Student: The target is bacterial General stress protein 39: MSLSALNEFNLDFFSLKGKNAIVTGGNSGLGQAFAVALAKAGANLFIPSFIMDKGETRELIEQQGVQVEFLQIDITEKGAPAKVIAQCVERFGSVDIFS

The starting minibinder is: MSAFDRFYDSLKKLYESFPDEESKEIIKEILDQAKRFKDSDTGEFTVKNFDGEILDIYANLSDDPSREGLLLAALFAVIIFYIEKKKKNN

Predicted complex (target, then binder):
């Protein structure tokens, strides 16, 4: 990530403070970039993933001053989307964004 | 000046700073997606990156000022992911 691009972004204009987001597969690839972007905007993250985070994504998100929780789950299994939503609601109180 | 207008101006500046045509094409596609999504009135949208990977985003924010922030976060993610992949390949 370029330091100059980061310095040119003013997060005061697109705050998501108080919002809670589920990012499926948010511990790698494009999902990780999205989860970190949401965290930079102030959102809390709930990250269901088939592979449990090894600590990298948790560190990137927590550095933004927000909360993050991970759930190892196969989202394609019956009932998994409902379980993910229920656990996010239990932990954070609501689901405002789902990806 | 809205947050989207400031972000759009930053993207345009970034577009002009890339020397290669592949990078310019990718950023131009992101600019086009940003314009289309800004004109949209739906609670869901899709953002596509250069490899054809997609983010399908659903948000119950249609009357919330944070909707613009969500759109900007998604577009920012696509740009940063591209920049990080380009650095890794160099």

Tutor: Every structure and every effect on binding here comes from computation, not experiment.

Student: Is the binder mutant with S10K, Y58L, D64E and F81L likely to gain or lose affinity?

Tutor: Likely to lose it. In the parent, meaning the best design so far, D64 forms a salt bridge with target K19, and F81 rests against target G29 and L30. Leucine may cover that patch less well, but the mutant has no reliable bound structure to check.

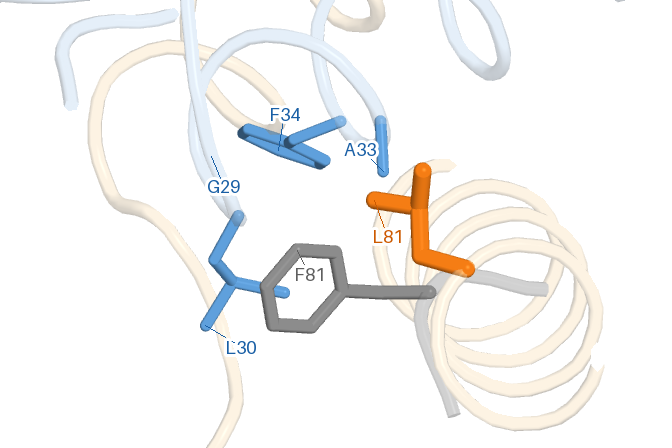
F81L is overlaid on the parent's pose, with the old side chain gray, the new one orange and target G29, L30, A33 and F34 blue. Throughout, dashed lines are the polar contacts of just the one model drawn; only those that persist from model to model count as bonds in the text.

Student: Where does the mutant with E53A, L71I and A73T land relative to the parent?

Tutor: Below it, by prediction. The parent's small A73, in helix 3, meets target A37. Threonine could bring an unpaired hydroxyl into that nonpolar spot, although the mutant's placement is uncertain.

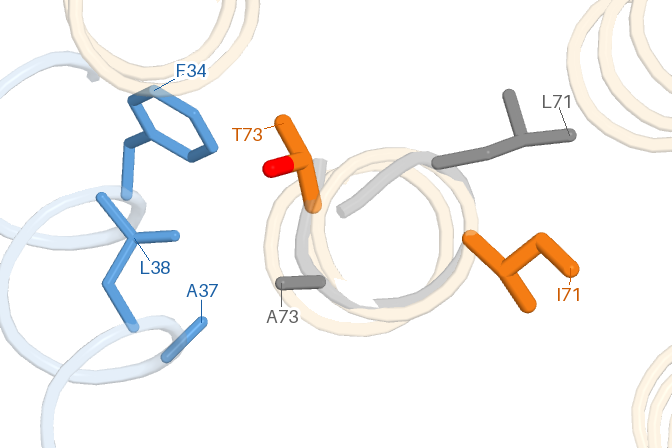
A73T and L71I are overlaid on the parent's pose beside target F34, A37 and L38.

Student: Gain, loss or no change from F7Y, K13R, S66D and E84S?

Tutor: A predicted loss. Of these positions, only E84 has a steady contact in the parent, with target M1. Serine may be too short to keep it, but without a dependable complex the cause stays open.

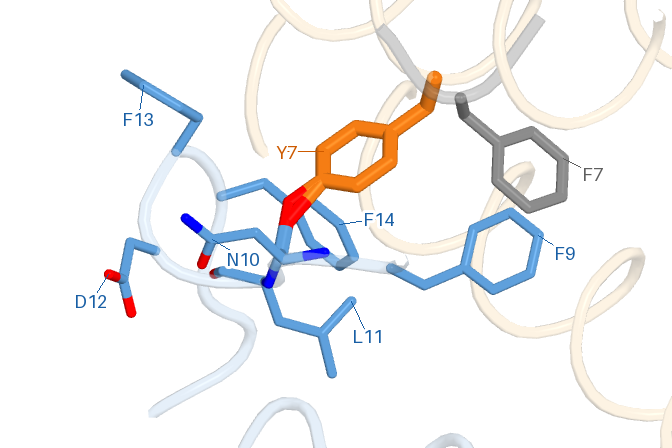
F7Y is shown with target residues F9 through F14.

Student: How does the mutant with S10T, I54A, D56N and L70R bind compared with the parent?

Tutor: More weakly, as modelled, and in no clear orientation. The parent's L70, in helix 3, nestles against target F34 and I97. Burying arginine's charge among those hydrophobic side chains would probably be costly.

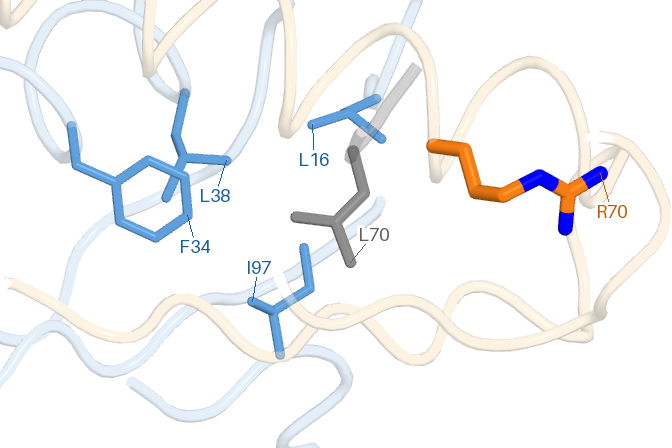
L70R is overlaid on the parent's pose among target L16, F34, L38 and I97.

Student: Are F7I, D56N, Y58F and L70W predicted to raise or lower affinity?

Tutor: They are predicted to lower it. Y58, in strand 2, hydrogen-bonds to target F98 backbone to backbone, which phenylalanine could also do. Tryptophan crowding the space around binder position 70 seems a likelier problem, though the new contacts are unresolved.

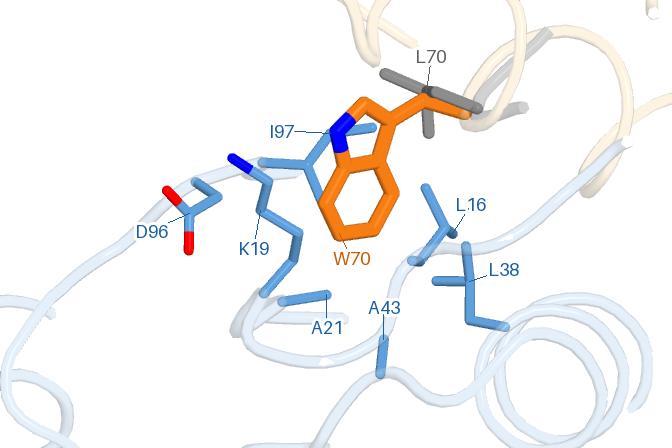
L70W is shown with target L16, K19, L38 and I97.

Student: Where do L70M, A74S, E84D and K87H put the design?

Tutor: Below the parent in the predictions, with no settled binding mode. The parent's L70 and A74 both touch target F34, while E84 and K87 touch target M1. Polar serine may suit that aromatic ring poorly, but either patch could be disturbed.

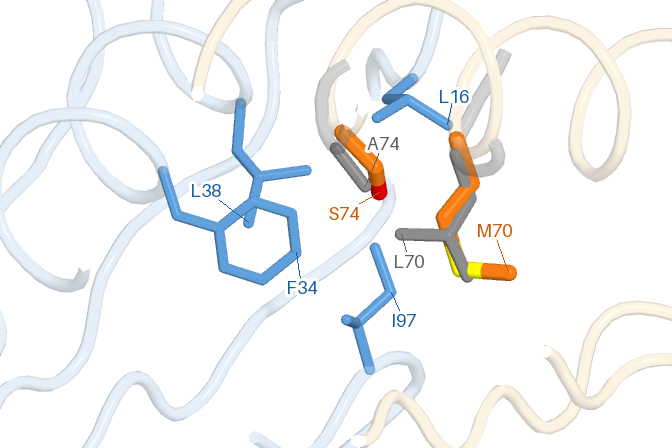
L70M and A74S appear with target L16, F34, L38 and I97.

Student: Gain, loss or no change from N49W, L70V and A77N?

Tutor: A computed loss. In the parent, N49 meets target L30, and A77 fits against target A33 and F34. Larger replacements may clash there, while valine shortens the reach of binder position 70. The mutant's geometry is too uncertain to tell.

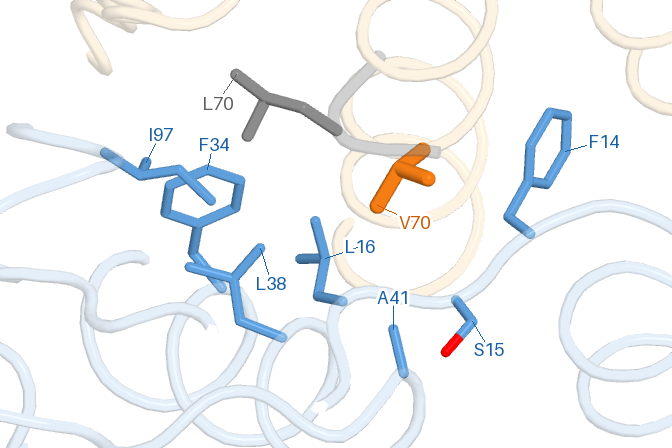
L70V appears with target L16, F34, L38 and I97.

Student: How does binding compare after A3S, I57Q, Y58T and D64N?

Tutor: It is predicted to be weaker. The parent's A3 and I57 touch target F13 and F34 respectively, and both become polar. D64N also removes the charge facing target K19. Any of these could matter, and no trustworthy arrangement emerges.

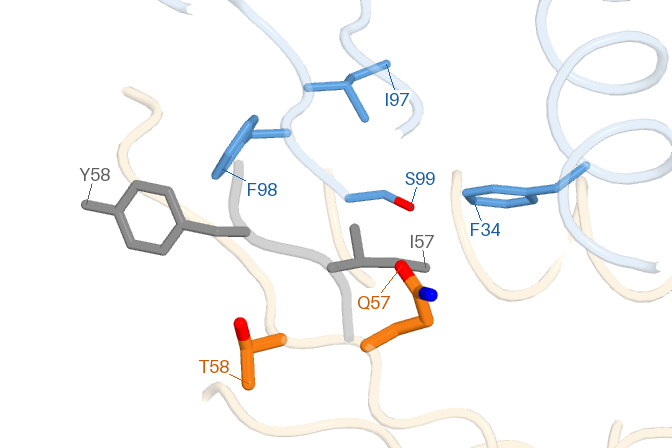
I57Q and Y58T are shown with target F34, I97, F98 and S99.

Student: Is the mutant with I57S, A74D, I80N and F81G likely to gain or lose affinity?

Tutor: Likely to lose it, so the starting design remains the parent. Its I57 and A74 both contact target F34, which would now face a hydroxyl and a charge. Glycine also removes the ring covering target G29 and L30. Poorer hydrophobic packing is plausible, though the mutant cannot be placed reliably.

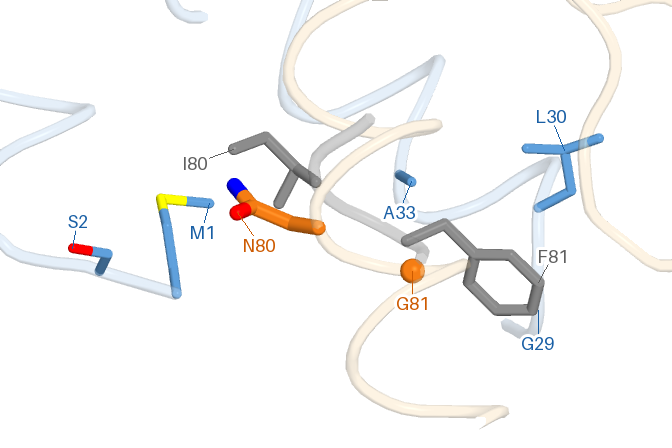
I80N and F81G are overlaid on the parent's pose near target M1, S2, G29, L30 and A33.

Student: Where does the mutant with A3M, F76Y and I83V land?

Tutor: Far above the parent in predicted binding, and it becomes the new parent. M3, in helix 1, reaches target F14 as well as F13. In helix 3, F76 touches only target F9, whereas Y76 adds target N10, L11, A37 and K40, perhaps because a hydroxyl-tipped ring suits that partly polar surface. V83 newly meets target M1 and L6.

Elsewhere, binder K13 gains a salt bridge to target E8, while D64 loses its own to target K19. No single substitution can take the credit.

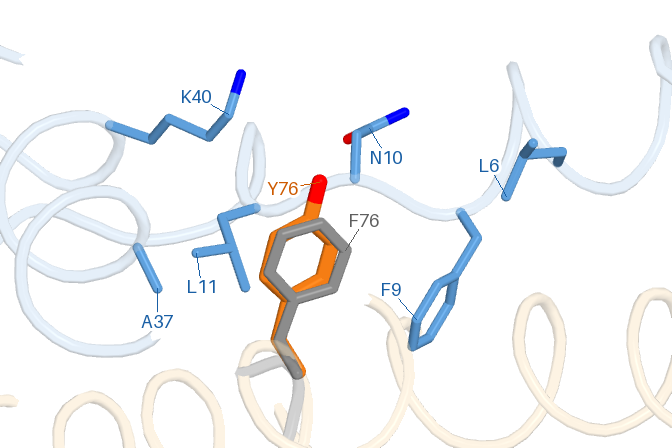
F76Y is shown with target L6, F9, N10, L11, A37 and K40.

Student: Gain, loss or no change from R6I, S17E, A77G and F81Y?

Tutor: A large predicted loss. Without alanine's methyl, G77 loses target F34 and only grazes A33, and glycine may also loosen the helix. Y81 keeps target G29 and L30 but loses A33. E17 gives up the backbone hydrogen bond that S17 makes with target M1, while I6 still touches target F13.

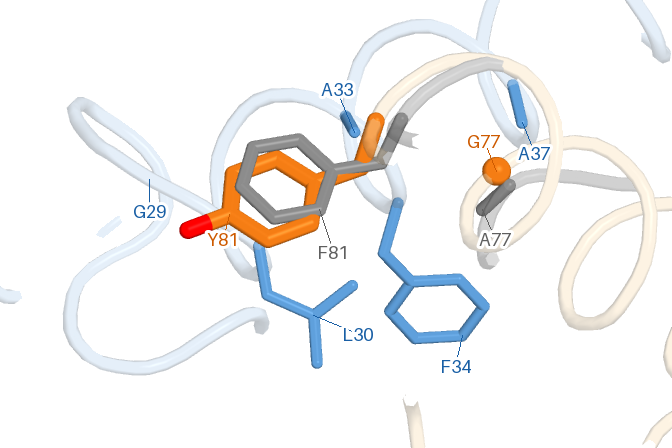
F81Y and A77G appear with target G29, L30, A33, F34 and A37.

Student: How does the mutant with N49A, Y58E, A59S and G69A bind?

Tutor: More tightly, as modelled, so all four carry forward. Where G69 only brushes target F14, A69 settles against target F14 and L16, suggesting that its methyl fills a gap. S59 sits more firmly on target I97, and neighbouring N60 gains a hydrogen bond to the backbone of target V95. A49 keeps target L30, and E58 keeps the backbone pairing with target F98.

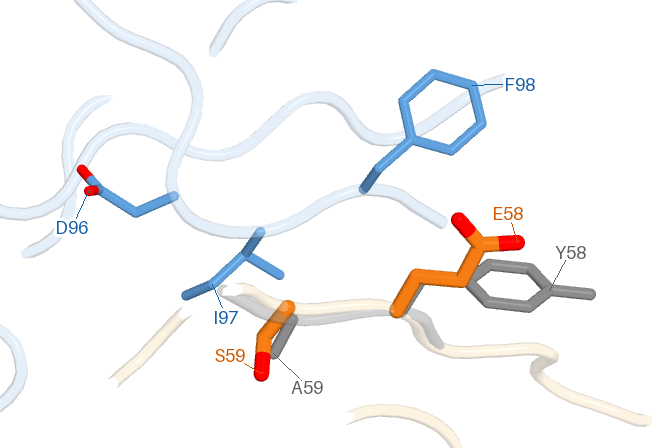
Y58E and A59S are shown with target D96, I97 and F98.

Student: Is affinity likely to rise or fall with F7I, L14I, S59G and L72R?

Tutor: Likely to fall sharply. I7 loses the contact F7 has with target F9, and G59 hardly reaches target I97. Unlike leucine, charged R72 only skims target F14, while I14 adds just a faint touch on target L6. Thinner coverage of hydrophobic residues is a reasonable explanation.

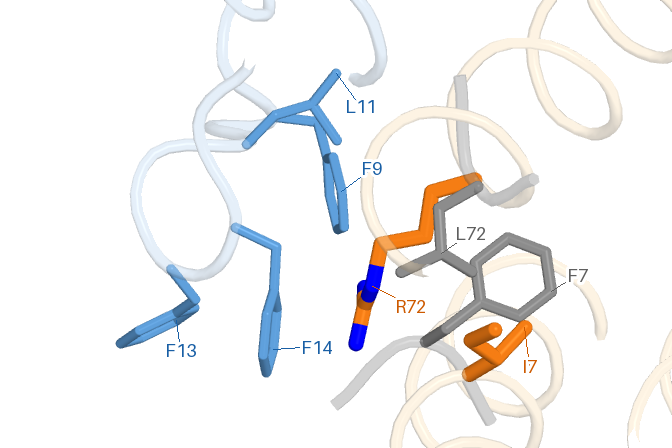
L72R and F7I appear with target F9, L11, F13 and F14.

Student: Where do A49F, D56N and L70I leave the design relative to the parent?

Tutor: Far below it, by prediction. F49 loses alanine's contact with target L30. I70 keeps target I97 but trades F34 for L16, so side-chain shape may matter as well as hydrophobicity. N56 retains the hydrogen bond to target S99, but binder N60 loses those to target V95 and D96.

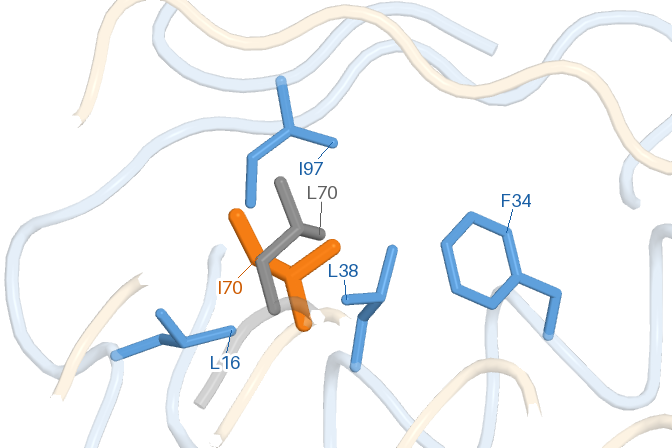
L70I is shown with target L16, F34, L38 and I97.

Student: Gain, loss or no change from L11P, D56E, E58G and L72M?

Tutor: A computed loss, which the contacts explain poorly. E56, G58 and M72 keep their respective target partners, S99, F98 and F14, and binder position 11 has no steady partner either way. Proline in helix 1 and glycine in strand 2 may instead destabilize the binder's fold.

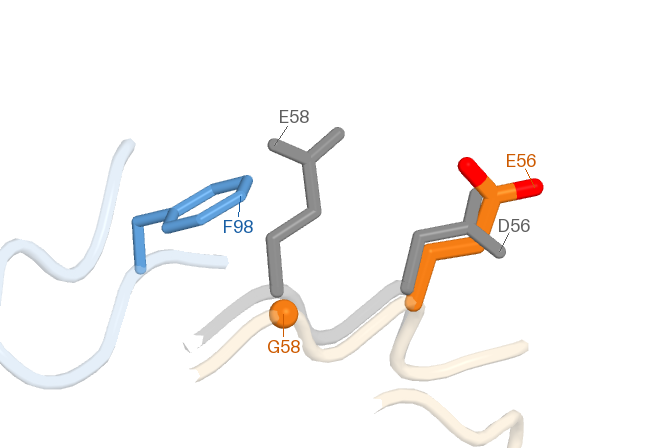
E58G and D56E appear with target F98.

Student: How does the mutant with S10F, S17E, E58S and A73V bind compared with the parent?

Tutor: It is expected to bind more tightly, and all four substitutions are kept. S10 touches only target F9, while the larger F10 adds target A5 and L6. Where S17 grazes target M1, E17 lies against target L3 and S4, hydrogen-bonding to that serine and to the target backbone at S4 and A5. V73 adds target L38 to A37, and S58 preserves the pairing with target F98.

S17E also appears in an earlier mutant that fares far worse, so its value may depend on its surroundings.

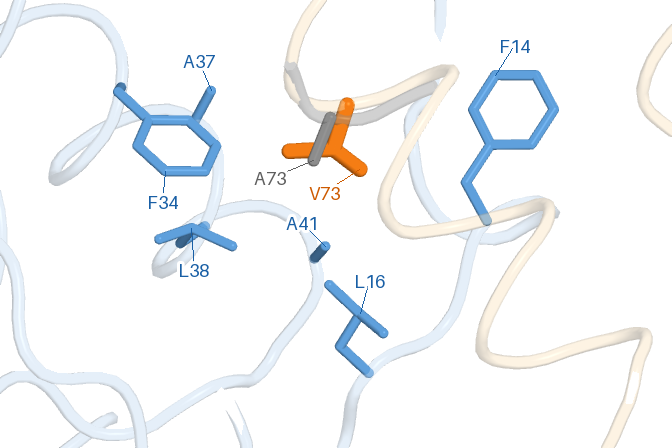
A73V is shown with target F14, L16, F34, A37, L38 and A41.

Student: Which design is best overall?

Tutor: This last one, predicted to bind far better than the start, with a confidently modelled interface. It carries A3M, S10F, S17E, N49A, Y58S, A59S, G69A, A73V, F76Y and I83V: MSMFDRFYDFLKKLYEEFPDEESKEIIKEILDQAKRFKDSDTGEFTVKAFDGEILDISSNLSDDPSREALLLVALYAVIIFYVEKKKKNN

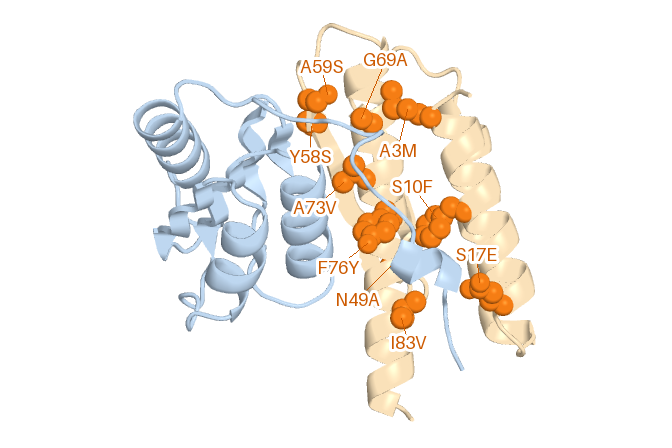
The final complex shows the target in pale blue and the binder in pale orange, with side chains that differ from the start as orange spheres.

Student: What does this target want from a binder?

Tutor: The predictions favor broad, closely fitted hydrophobic coverage. On binder helix 3, that means L70 and small A74 and A77 against target F34, A69 and L72 against target F14, and valine at 73. Aromatic Y76 and F81 cover target F9 and L30 respectively. On helix 1, they favor nonpolar M3, F7 and F10, with E17 offering hydrogen bonds near the target's N-terminus.

Binder strand 2 should keep L55 and I57 on target F34, and its backbone paired with target F98. Position 58 makes that bond with several different side chains.

The predictions disfavor mutants that replace L70, put charge against target F34 or F14, add bulk at binder position 49, or bring glycine or proline into helices and strands. Since the substitutions always come in groups, each of these preferences remains an inference.